The target is a PAS domain-containing protein from Fusobacteriaceae.

Target sequence: METGFLDKNMLDFIKNILDIDLSKDLIFIKNNNFEYSYVNSVFCDMFNLKIEDVIGKKDKDIFKDKMAILTCQKSDIKAYDLNYLIHEEEIFSKKFRVLKVKINLGNKRDGLLCFAKLDKDNTI

Starting minibinder: MSESRREFKRVLEEEFKGADVDVDNIIDVLEFLRDLLERHGITPELLRRLLRRSPDGSWELAFRREDDDGDPRWEVTLEDPNGIRLILPN

Predicted starting complex, target first:
């Protein structure tokens, strides 16, 4: 089938277009109550958390930065209503480029799959 | 199923091993995102430029589903930190 300029294999699309590195970026999933149902090792290492202390918890149970928590809540709600959101978030004075994607968790429940790349303070 | 999809599925199955997710659904959703970006003429260079323009706030690329007479359409918008919104062409 003839394809467009973005129709490379999906690994190339994720890496080269969305700028997502599955081995170095944060990957996490929140359920429809915005509780964590999956986090990768990068997430746990970056925030110095144990997975058992994250799963089933909300942001307010894990993080102390109230402004970041409110920002994440607003963007989570927006992504849930829209299906896709690409934006920048600040957590603990670090900027992340974030993709939020509404997905299907088993048994007809919706969730959010999130990819977050730590963004160095580069010039615009 | 294409070779690209099979390769991606293996990677995601390993990443989400033990998680309660549908990997095929994740792939479908991400493939649809690729089609939306292509349909709206969002090149890799444009995407990188637009998302790197964030001096004092977050730029936002949002995808809004609009249903019109039962024929779903998607509106893709770019919103700057000042609330100025650019609707990207279809």
């Amino acid at each position: 089938m003839e394809t467009g300029f973005l129709d490379k294999n999906m690994l190339d699309f994720i890496k080269n277009i969305l700028d997502i590195d599955l081995s170095k970026d944060l990957i996490f999933i929140k359920n429809n109550n915005f509780e964590y149902s999956y986090v990768n090792s990068v997430f746990c290492d970056m925030f110095n958390l144990k997975i058992e202390d994250v799963i089933g918890k909300k942001d307010k149970d894990i993080f102390k930065d109230k402004m970041a928590i409110l920002t994440c809540q607003k963007s989570d709600i927006k992504a849930y209503d829209l299906n896709y959101l690409i934006h920048e978030e600040e957590i603990f004075s670090k900027k992340f480029r974030v993709l939020k994607v509404k997905i299907n968790l088993g048994n007809k429940r919706d969730g959010l799959l999130c990819f977050a790349k730590l963004d160095k303070d580069n010039t615009i | 199923m294409s070779e690209s999809r099979r390769e991606f599925k293996r990677v995601l199955e390993e990443e989400f091993k033990g998680a309660d997710v549908d990997v095929d659904n994740i792939i479908d959703v991400l493939e649809f995102l690729r089609d939306l970006l292509e349909r709206h003429g969002i090149t890799p260079e444009l995407l990188r430029r637009l998302l790197r323009r964030s001096p004092d706030g977050s730029w936002e690329l949002a995808f809004r589903r609009e249903d019109d007479d039962g024929d779903p359409r998607w509106e893709v918008t770019l919103e700057d930190p000042n609330g100025i919104r650019l609707i990207l062409p279809n």

All structures and binding effects here are model predictions, so experiments might show something different.

Problem. The template, meaning the best design so far, begins as the starting binder. For predicted binding, are binder substitutions Glu15→Ile, Arg53→Leu and Trp59→His an upgrade or a downgrade?

Solution. Neither; a sideways move, so the template stays. In the first helix, Ile15 trades glutamate's side-chain hydrogen bond to target Tyr38 and contact with target Ile27 for packing against target Leu22. Loop positions 53 and 59 contribute little before or after.

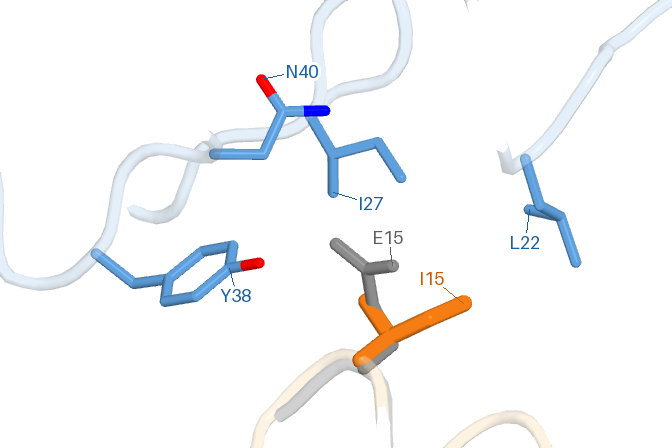
Glu15→Ile near target Leu22, Ile27 and Tyr38, with the old side chain gray, the new orange and target residues blue. Each close-up shows one of several predicted models, with close polar atoms joined by dashes; some don't hold up in repeat predictions, and the text doesn't count them.

Problem. Claim: a design with Glu15→Leu, Phe32→Ile and Pro44→Tyr matches the template in predicted binding. True or false?

Solution. False; it is predicted to bind better and becomes the template. Leu15 keeps the contact with target Ile27, and Ile32 still rests on target Tyr84. In the third helix, Tyr44 retains proline's contact with target Ile17 and adds a hydrogen bond to target Asp19. The binder's Phe63 also gains backbone hydrogen bonds with target Asn83 and Tyr84. No substitution can be credited alone.

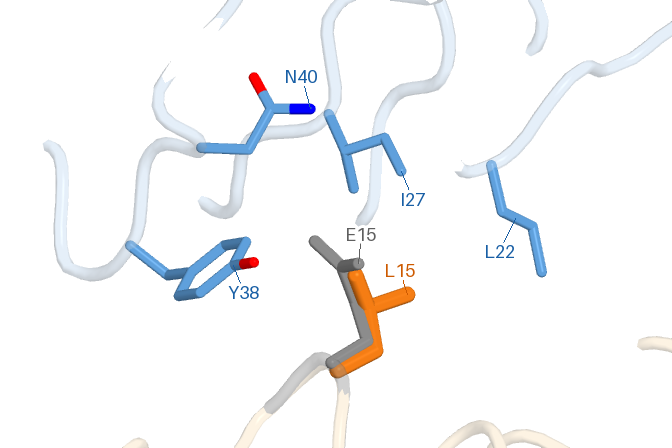
Glu15→Leu near target Leu22, Ile27 and Tyr38.

Problem. What happens to predicted binding with Ser4→Lys, Phe16→Leu and Leu30→Lys?

Solution. It gets much weaker, and no reliable complex emerges. In the template, Ser4 hydrogen-bonds to the target backbone, Phe16 covers target Ile27, Ile29, Tyr38 and Leu113, and Leu30 lies near target Met10 and Ile14. Leucine may underfill the Phe16 site, while Lys30 would bring charge into oily surroundings.

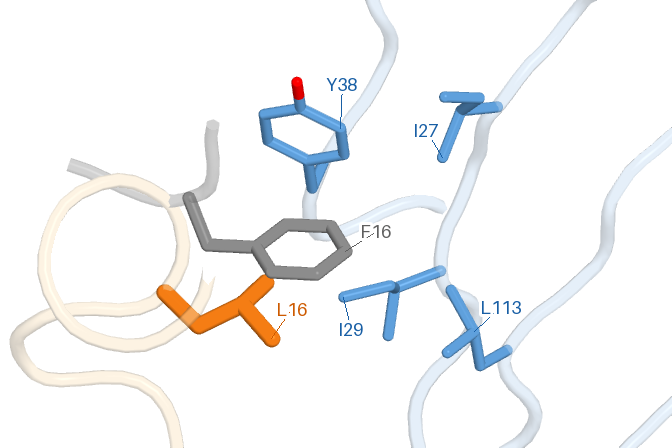
Phe16→Leu laid onto the template's pose, near target Ile27, Ile29, Tyr38 and Leu113.

Problem. What would you expect from Leu30→Asp with Leu51→Tyr?

Solution. Expect far weaker binding; the model cannot place this binder with confidence. Aspartate is probably costly to bury at position 30 in the second helix. Tyrosine may also crowd target Ile86 and Arg97, which Leu51 contacts from the third helix.

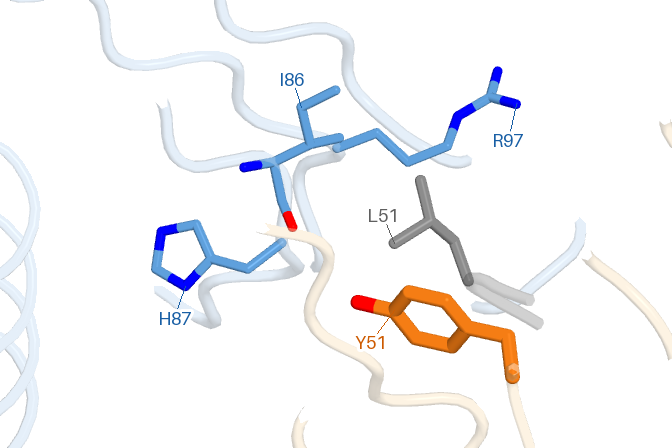
Leu51→Tyr laid onto the template's pose, near target Ile86, His87 and Arg97.

Problem. Do Phe16→Ser and Asp20→Pro reduce predicted binding?

Solution. Yes, sharply, leaving the binder's placement uncertain. Serine is small and polar, a poor substitute for a ring on hydrophobic target strands. Loop residue Asp20 shares a backbone hydrogen bond with target Gly106, which proline, being rigid and lacking an amide hydrogen, could disrupt.

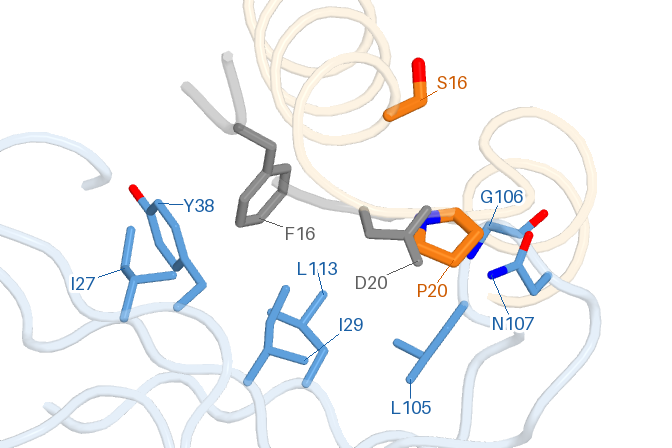
Phe16→Ser and Asp20→Pro laid onto the template's pose, near target Ile27, Tyr38, Gly106 and Leu113.

Problem. Compared with the template, does a design with Leu30→Arg, Glu38→Tyr and Leu47→Tyr have improved predicted binding?

Solution. No, it declines steeply, with no dependable binding arrangement. The original side chains all touch the target only lightly, so lost contacts explain little. Charge at position 30 is again a suspect, though the tyrosines could also crowd the interface.

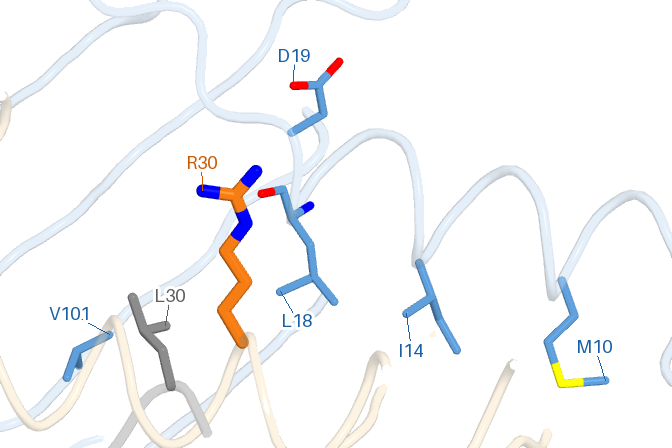
Leu30→Arg near target Met10, Ile14 and Val101.

Problem. Is Phe8→Arg with Val29→Trp a predicted upgrade or downgrade?

Solution. A large downgrade, without a trustworthy complex. Phe8 in the first helix nestles against target Met10, Leu11 and Ile14, a nonpolar patch ill suited to arginine. Val29 in the second helix sits against target Tyr84 and Val101, where a broad, rigid tryptophan may not fit.

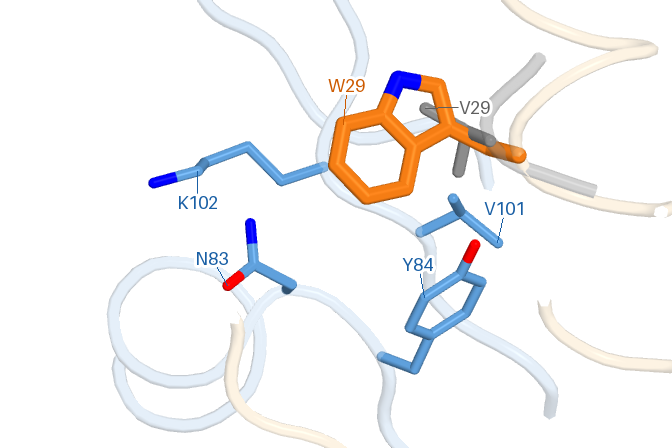
Val29→Trp near target Tyr84 and Val101.

Problem. Claim: Arg34→Pro with Leu51→Ile leaves predicted binding about equal to the template's. True or false?

Solution. True, and the template is kept. Pro34 gives up arginine's salt bridge to target Asp7 but still meets target Met10 and Phe13, suggesting that the bridge is dispensable here. Ile51 preserves leucine's hydrophobic character and its contacts with target Ile86 and Arg97, and also reaches target Leu18.

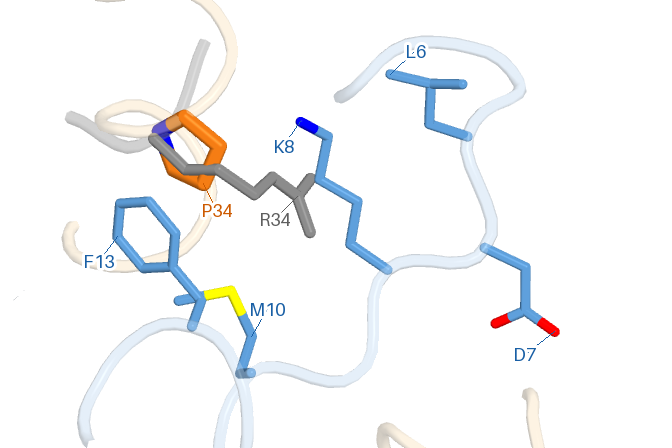
Arg34→Pro near target Asp7, Met10 and Phe13.

Problem. What happens to predicted binding if we choose Phe16→Tyr, Ile32→Phe and Leu61→Phe?

Solution. It becomes far weaker, and the binder finds no convincing position. Phe32 was already accommodated in the starting design, making the other substitutions likelier causes. Tyr16 adds a hydroxyl at a largely hydrophobic site, and Phe61 adds bulk where the binder's first strand pairs with target Ile86.

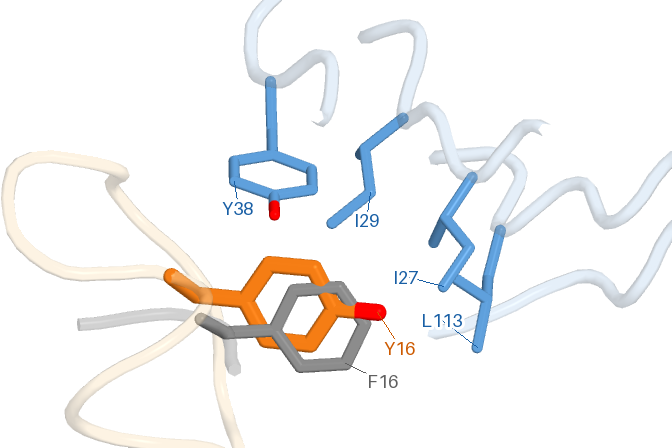
Phe16→Tyr near target Ile27, Ile29, Tyr38 and Leu113.

Problem. What would you expect if Val21→Ile and Leu33→Arg were applied?

Solution. Expect much weaker binding, with no well-defined complex. Val21→Ile is a modest change in a loop that only brushes the target at this position. Leu33, however, lies against target Leu18, Tyr84 and Leu99, so burying arginine there is the more plausible problem.

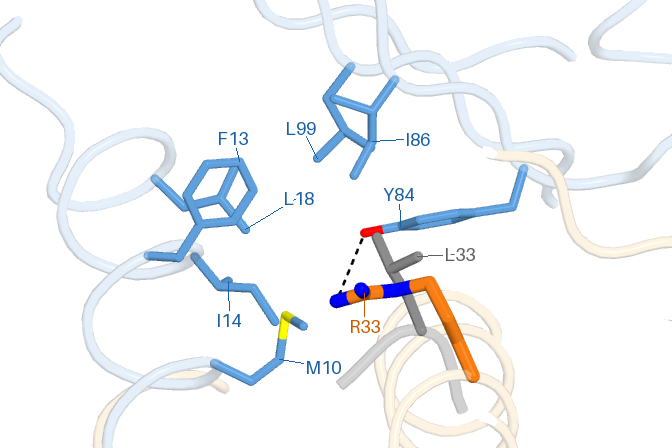
Leu33→Arg near target Leu18, Tyr84 and Leu99.

Problem. Do Glu31→Tyr, Ile42→Met and Ala62→Asp reduce predicted binding?

Solution. Yes, greatly, and the binder shifts on the target. Glu31 contacted target Met10, Ile42 grazed target Ile17, and Ala62 touched target Leu82; none of the replacements holds a steady contact. Aspartate favors strands poorly and may unsettle the pairing around position 62.

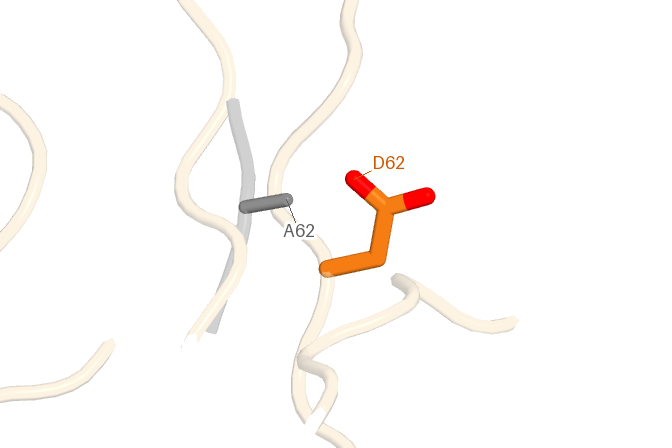
Ala62→Asp, with the old binder laid onto the new pose and no target residue close enough to draw.

Problem. Has predicted binding improved over the template in a design with Ala19→Lys and Arg48→Phe?

Solution. No, it has fallen a long way, and the bound position is unresolved. Loop residue Ala19 sits against target Tyr38, perhaps leaving no room for lysine. Arg48 has no steady target contact in this template, so the contacts cannot explain its role.

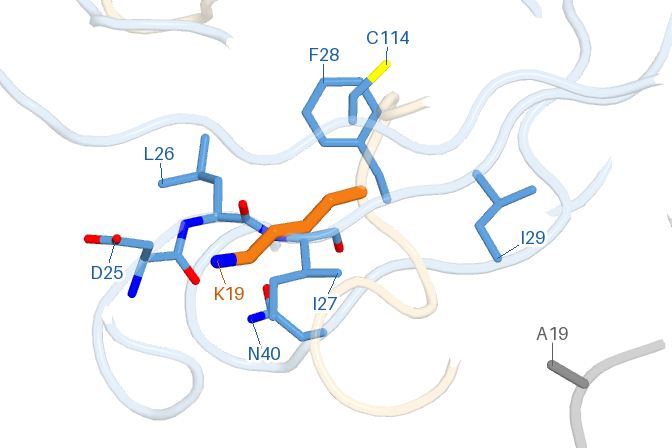
Ala19→Lys laid onto the template's pose, near target Asp25, Ile27 and Asn40.

Problem. For predicted binding, is Val29→Gln with Leu30→Phe an upgrade or a downgrade?

Solution. An upgrade, and this design becomes the template. Gln29 keeps valine's contacts with target Tyr84 and Val101 and adds a side-chain hydrogen bond to that tyrosine. Where Leu30 made only glancing contact, Phe30 packs against target Ile14, Leu99, Val101 and Phe115. The ring probably fills spare hydrophobic space, though either substitution may contribute.

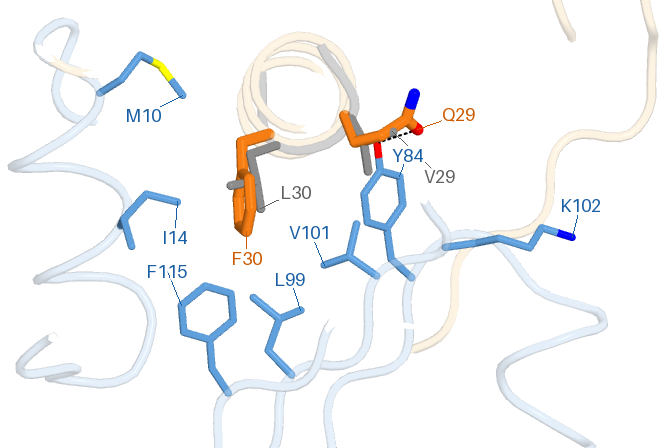
Val29→Gln and Leu30→Phe near target Ile14, Tyr84, Leu99, Val101 and Phe115.

Problem. Claim: Gln29→Arg, Tyr44→Pro and Leu61→Ile together leave predicted binding about the same. True or false?

Solution. False; it is predicted to be far worse. Arg29 trades the side-chain hydrogen bond to target Tyr84 for bonds to target Asn83 and Lys102. In this template, Tyr44 hydrogen-bonds to target Asp7 and spreads across target Leu6, Phe13, Asn16 and Ile17; proline reaches only target Phe5 and Ile17. Ile61 keeps its backbone bond to target Ile86 but loses the packing. The new hydrogen bonds apparently cannot compensate.

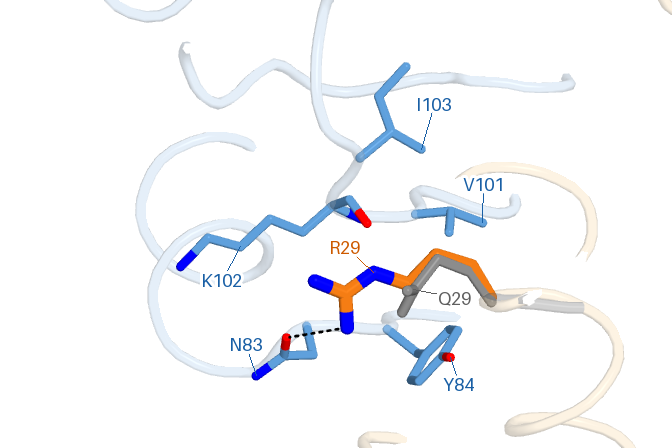
Gln29→Arg near target Asn83, Tyr84 and Lys102.

Problem. What happens to predicted binding with Glu38→Ile, Tyr44→Leu and Arg65→Leu?

Solution. It weakens greatly. Glu38 hydrogen-bonds to the backbone of target Phe5 and Leu6, whereas isoleucine makes no steady contact. Leu44 still touches target Ile17 but cannot supply tyrosine's bonds to target Asp7, and position 65 loses its backbone bond to target Asn83. The target's N-terminal loop seems to need polar partners.

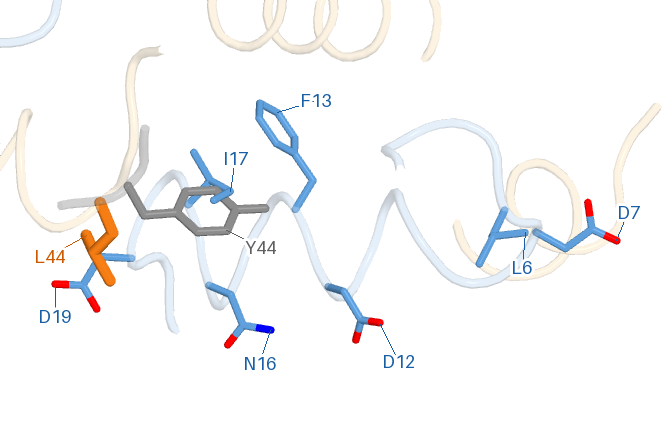
Tyr44→Leu near target Asp7, Phe13, Asn16 and Ile17.

Problem. What would you expect from Glu7→Ser with Asn25→Ala?

Solution. Expect far weaker binding. Ser7 loses glutamate's hydrogen bond to target Asn9 and its contact with target Leu11. Ala25 still touches target Asn104 but lacks the amide that bonded to its backbone. Both replacements are probably too short to maintain these links.

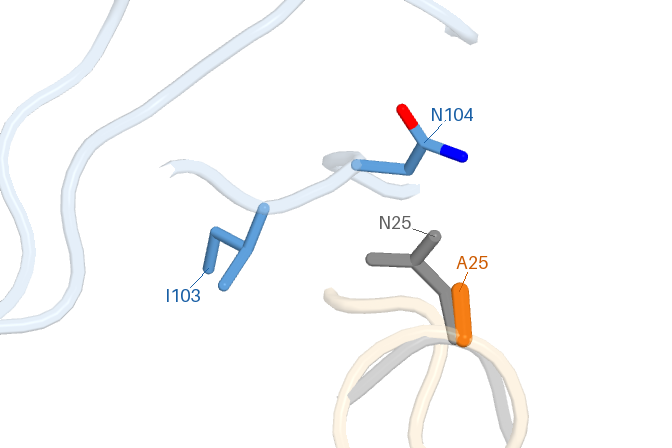
Asn25→Ala near target Ile103 and Asn104.

Problem. Do Val11→Leu, Phe30→Leu and Tyr44→Asn reduce predicted binding?

Solution. Yes, they reduce it. The binder's Leu11 gains contact with target Leu22, but Leu30 loses the ring's reach to target Leu99, Val101 and Phe115, and Asn44 retains only target Ile17. Gln29 remains, so the decline suggests that one or both aromatic rings matter.

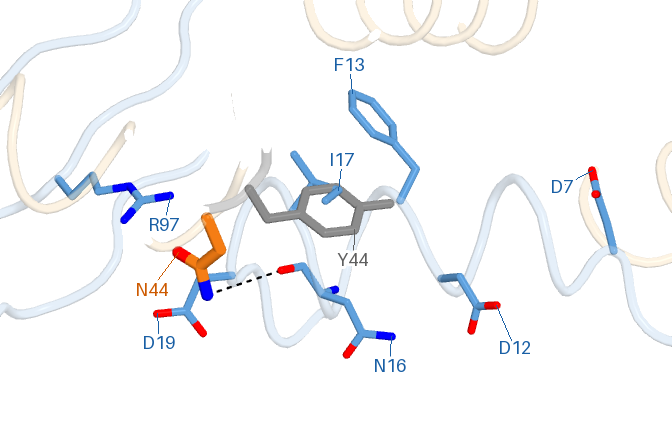
Tyr44→Asn near target Asp7, Phe13, Asn16 and Ile17.

Problem. Against the template, do Leu61→Gln and Arg65→Gln improve predicted binding?

Solution. No, it drops markedly. Both positions lose steady target contact, including their backbone hydrogen bonds to target Ile86 and Asn83. Glutamine could form those same bonds, so the loss probably reflects a displaced strand, perhaps because leucine's hydrophobic packing held it in place.

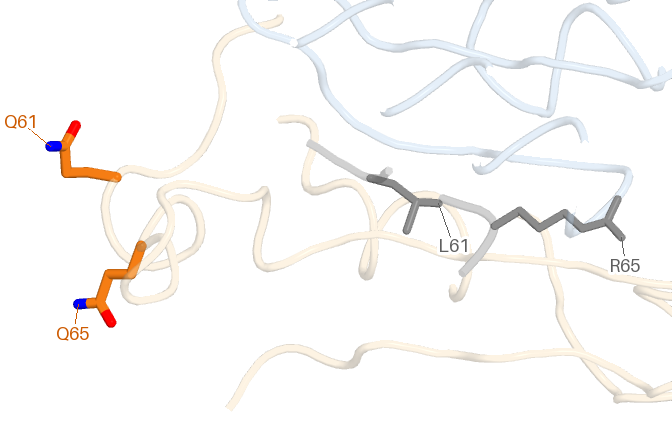
Leu61→Gln and Arg65→Gln, with the old binder laid onto the new pose and no target residue close enough to draw.

Problem. Is Arg34→Met with Tyr44→Pro a predicted upgrade or downgrade?

Solution. A large downgrade. Met34 still meets target Phe13 but loses arginine's hydrogen bonds to the backbone of target Asp7 and Lys8, while Pro44 touches only target Ile17. Since an earlier template tolerated losing Arg34, removing Tyr44 is the likelier cause, although this design does not separate them.

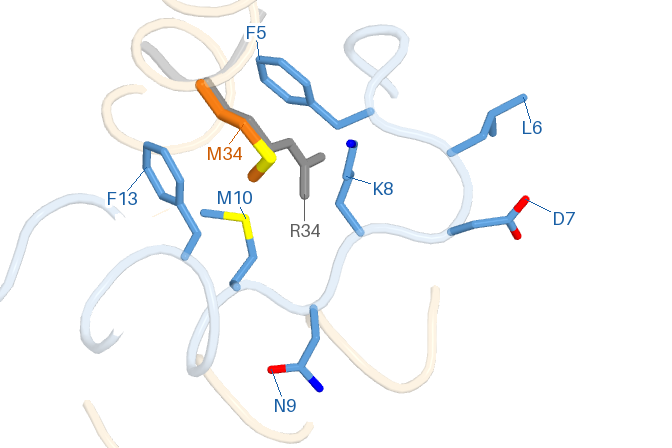
Arg34→Met near target Asp7, Lys8, Met10 and Phe13.

The best design overall carries Glu15→Leu, Val29→Gln, Leu30→Phe, Phe32→Ile and Pro44→Tyr. It is predicted to bind far better than the starting design, with a confidently modelled interface.

Final sequence: MSESRREFKRVLEELFKGADVDVDNIIDQFEILRDLLERHGITYELLRRLLRRSPDGSWELAFRREDDDGDPRWEVTLEDPNGIRLILPN

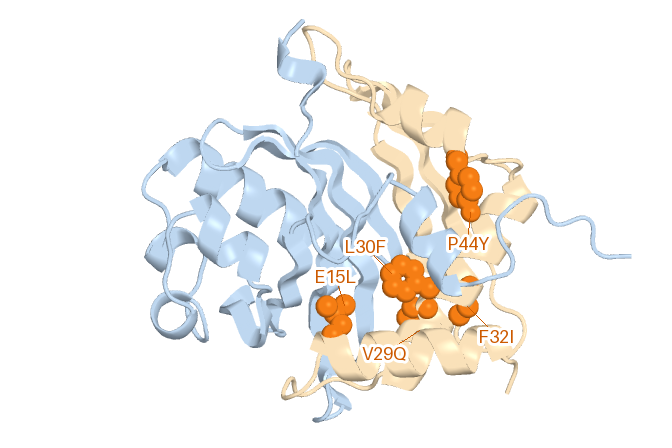
The final complex, with the target pale blue, the binder pale orange and side chains that differ from the start as orange spheres.

The predictions favor a binder with a well-filled hydrophobic center: Phe8 against target Met10, Leu11 and Ile14, Phe16 on target Ile27, Ile29, Tyr38 and Leu113, and Phe30 and Leu33 around target Leu99. Around it they favor hydrogen-bonding side chains, with Glu7, Glu38 and Tyr44 holding the target's N-terminal loop, Asn25 meeting target Asn104 and Gln29 meeting target Tyr84. They also favor intact backbone pairing from binder positions 61 to 65 along target Asn83 to Ile86, with leucine at 61.

Because substitutions came in groups, each individual preference is an inference. The predictions argue against charge at binder positions 8, 30 and 33, replacing Phe16 or Tyr44, large side chains at 19, tryptophan at 29, and changes that loosen the paired strand.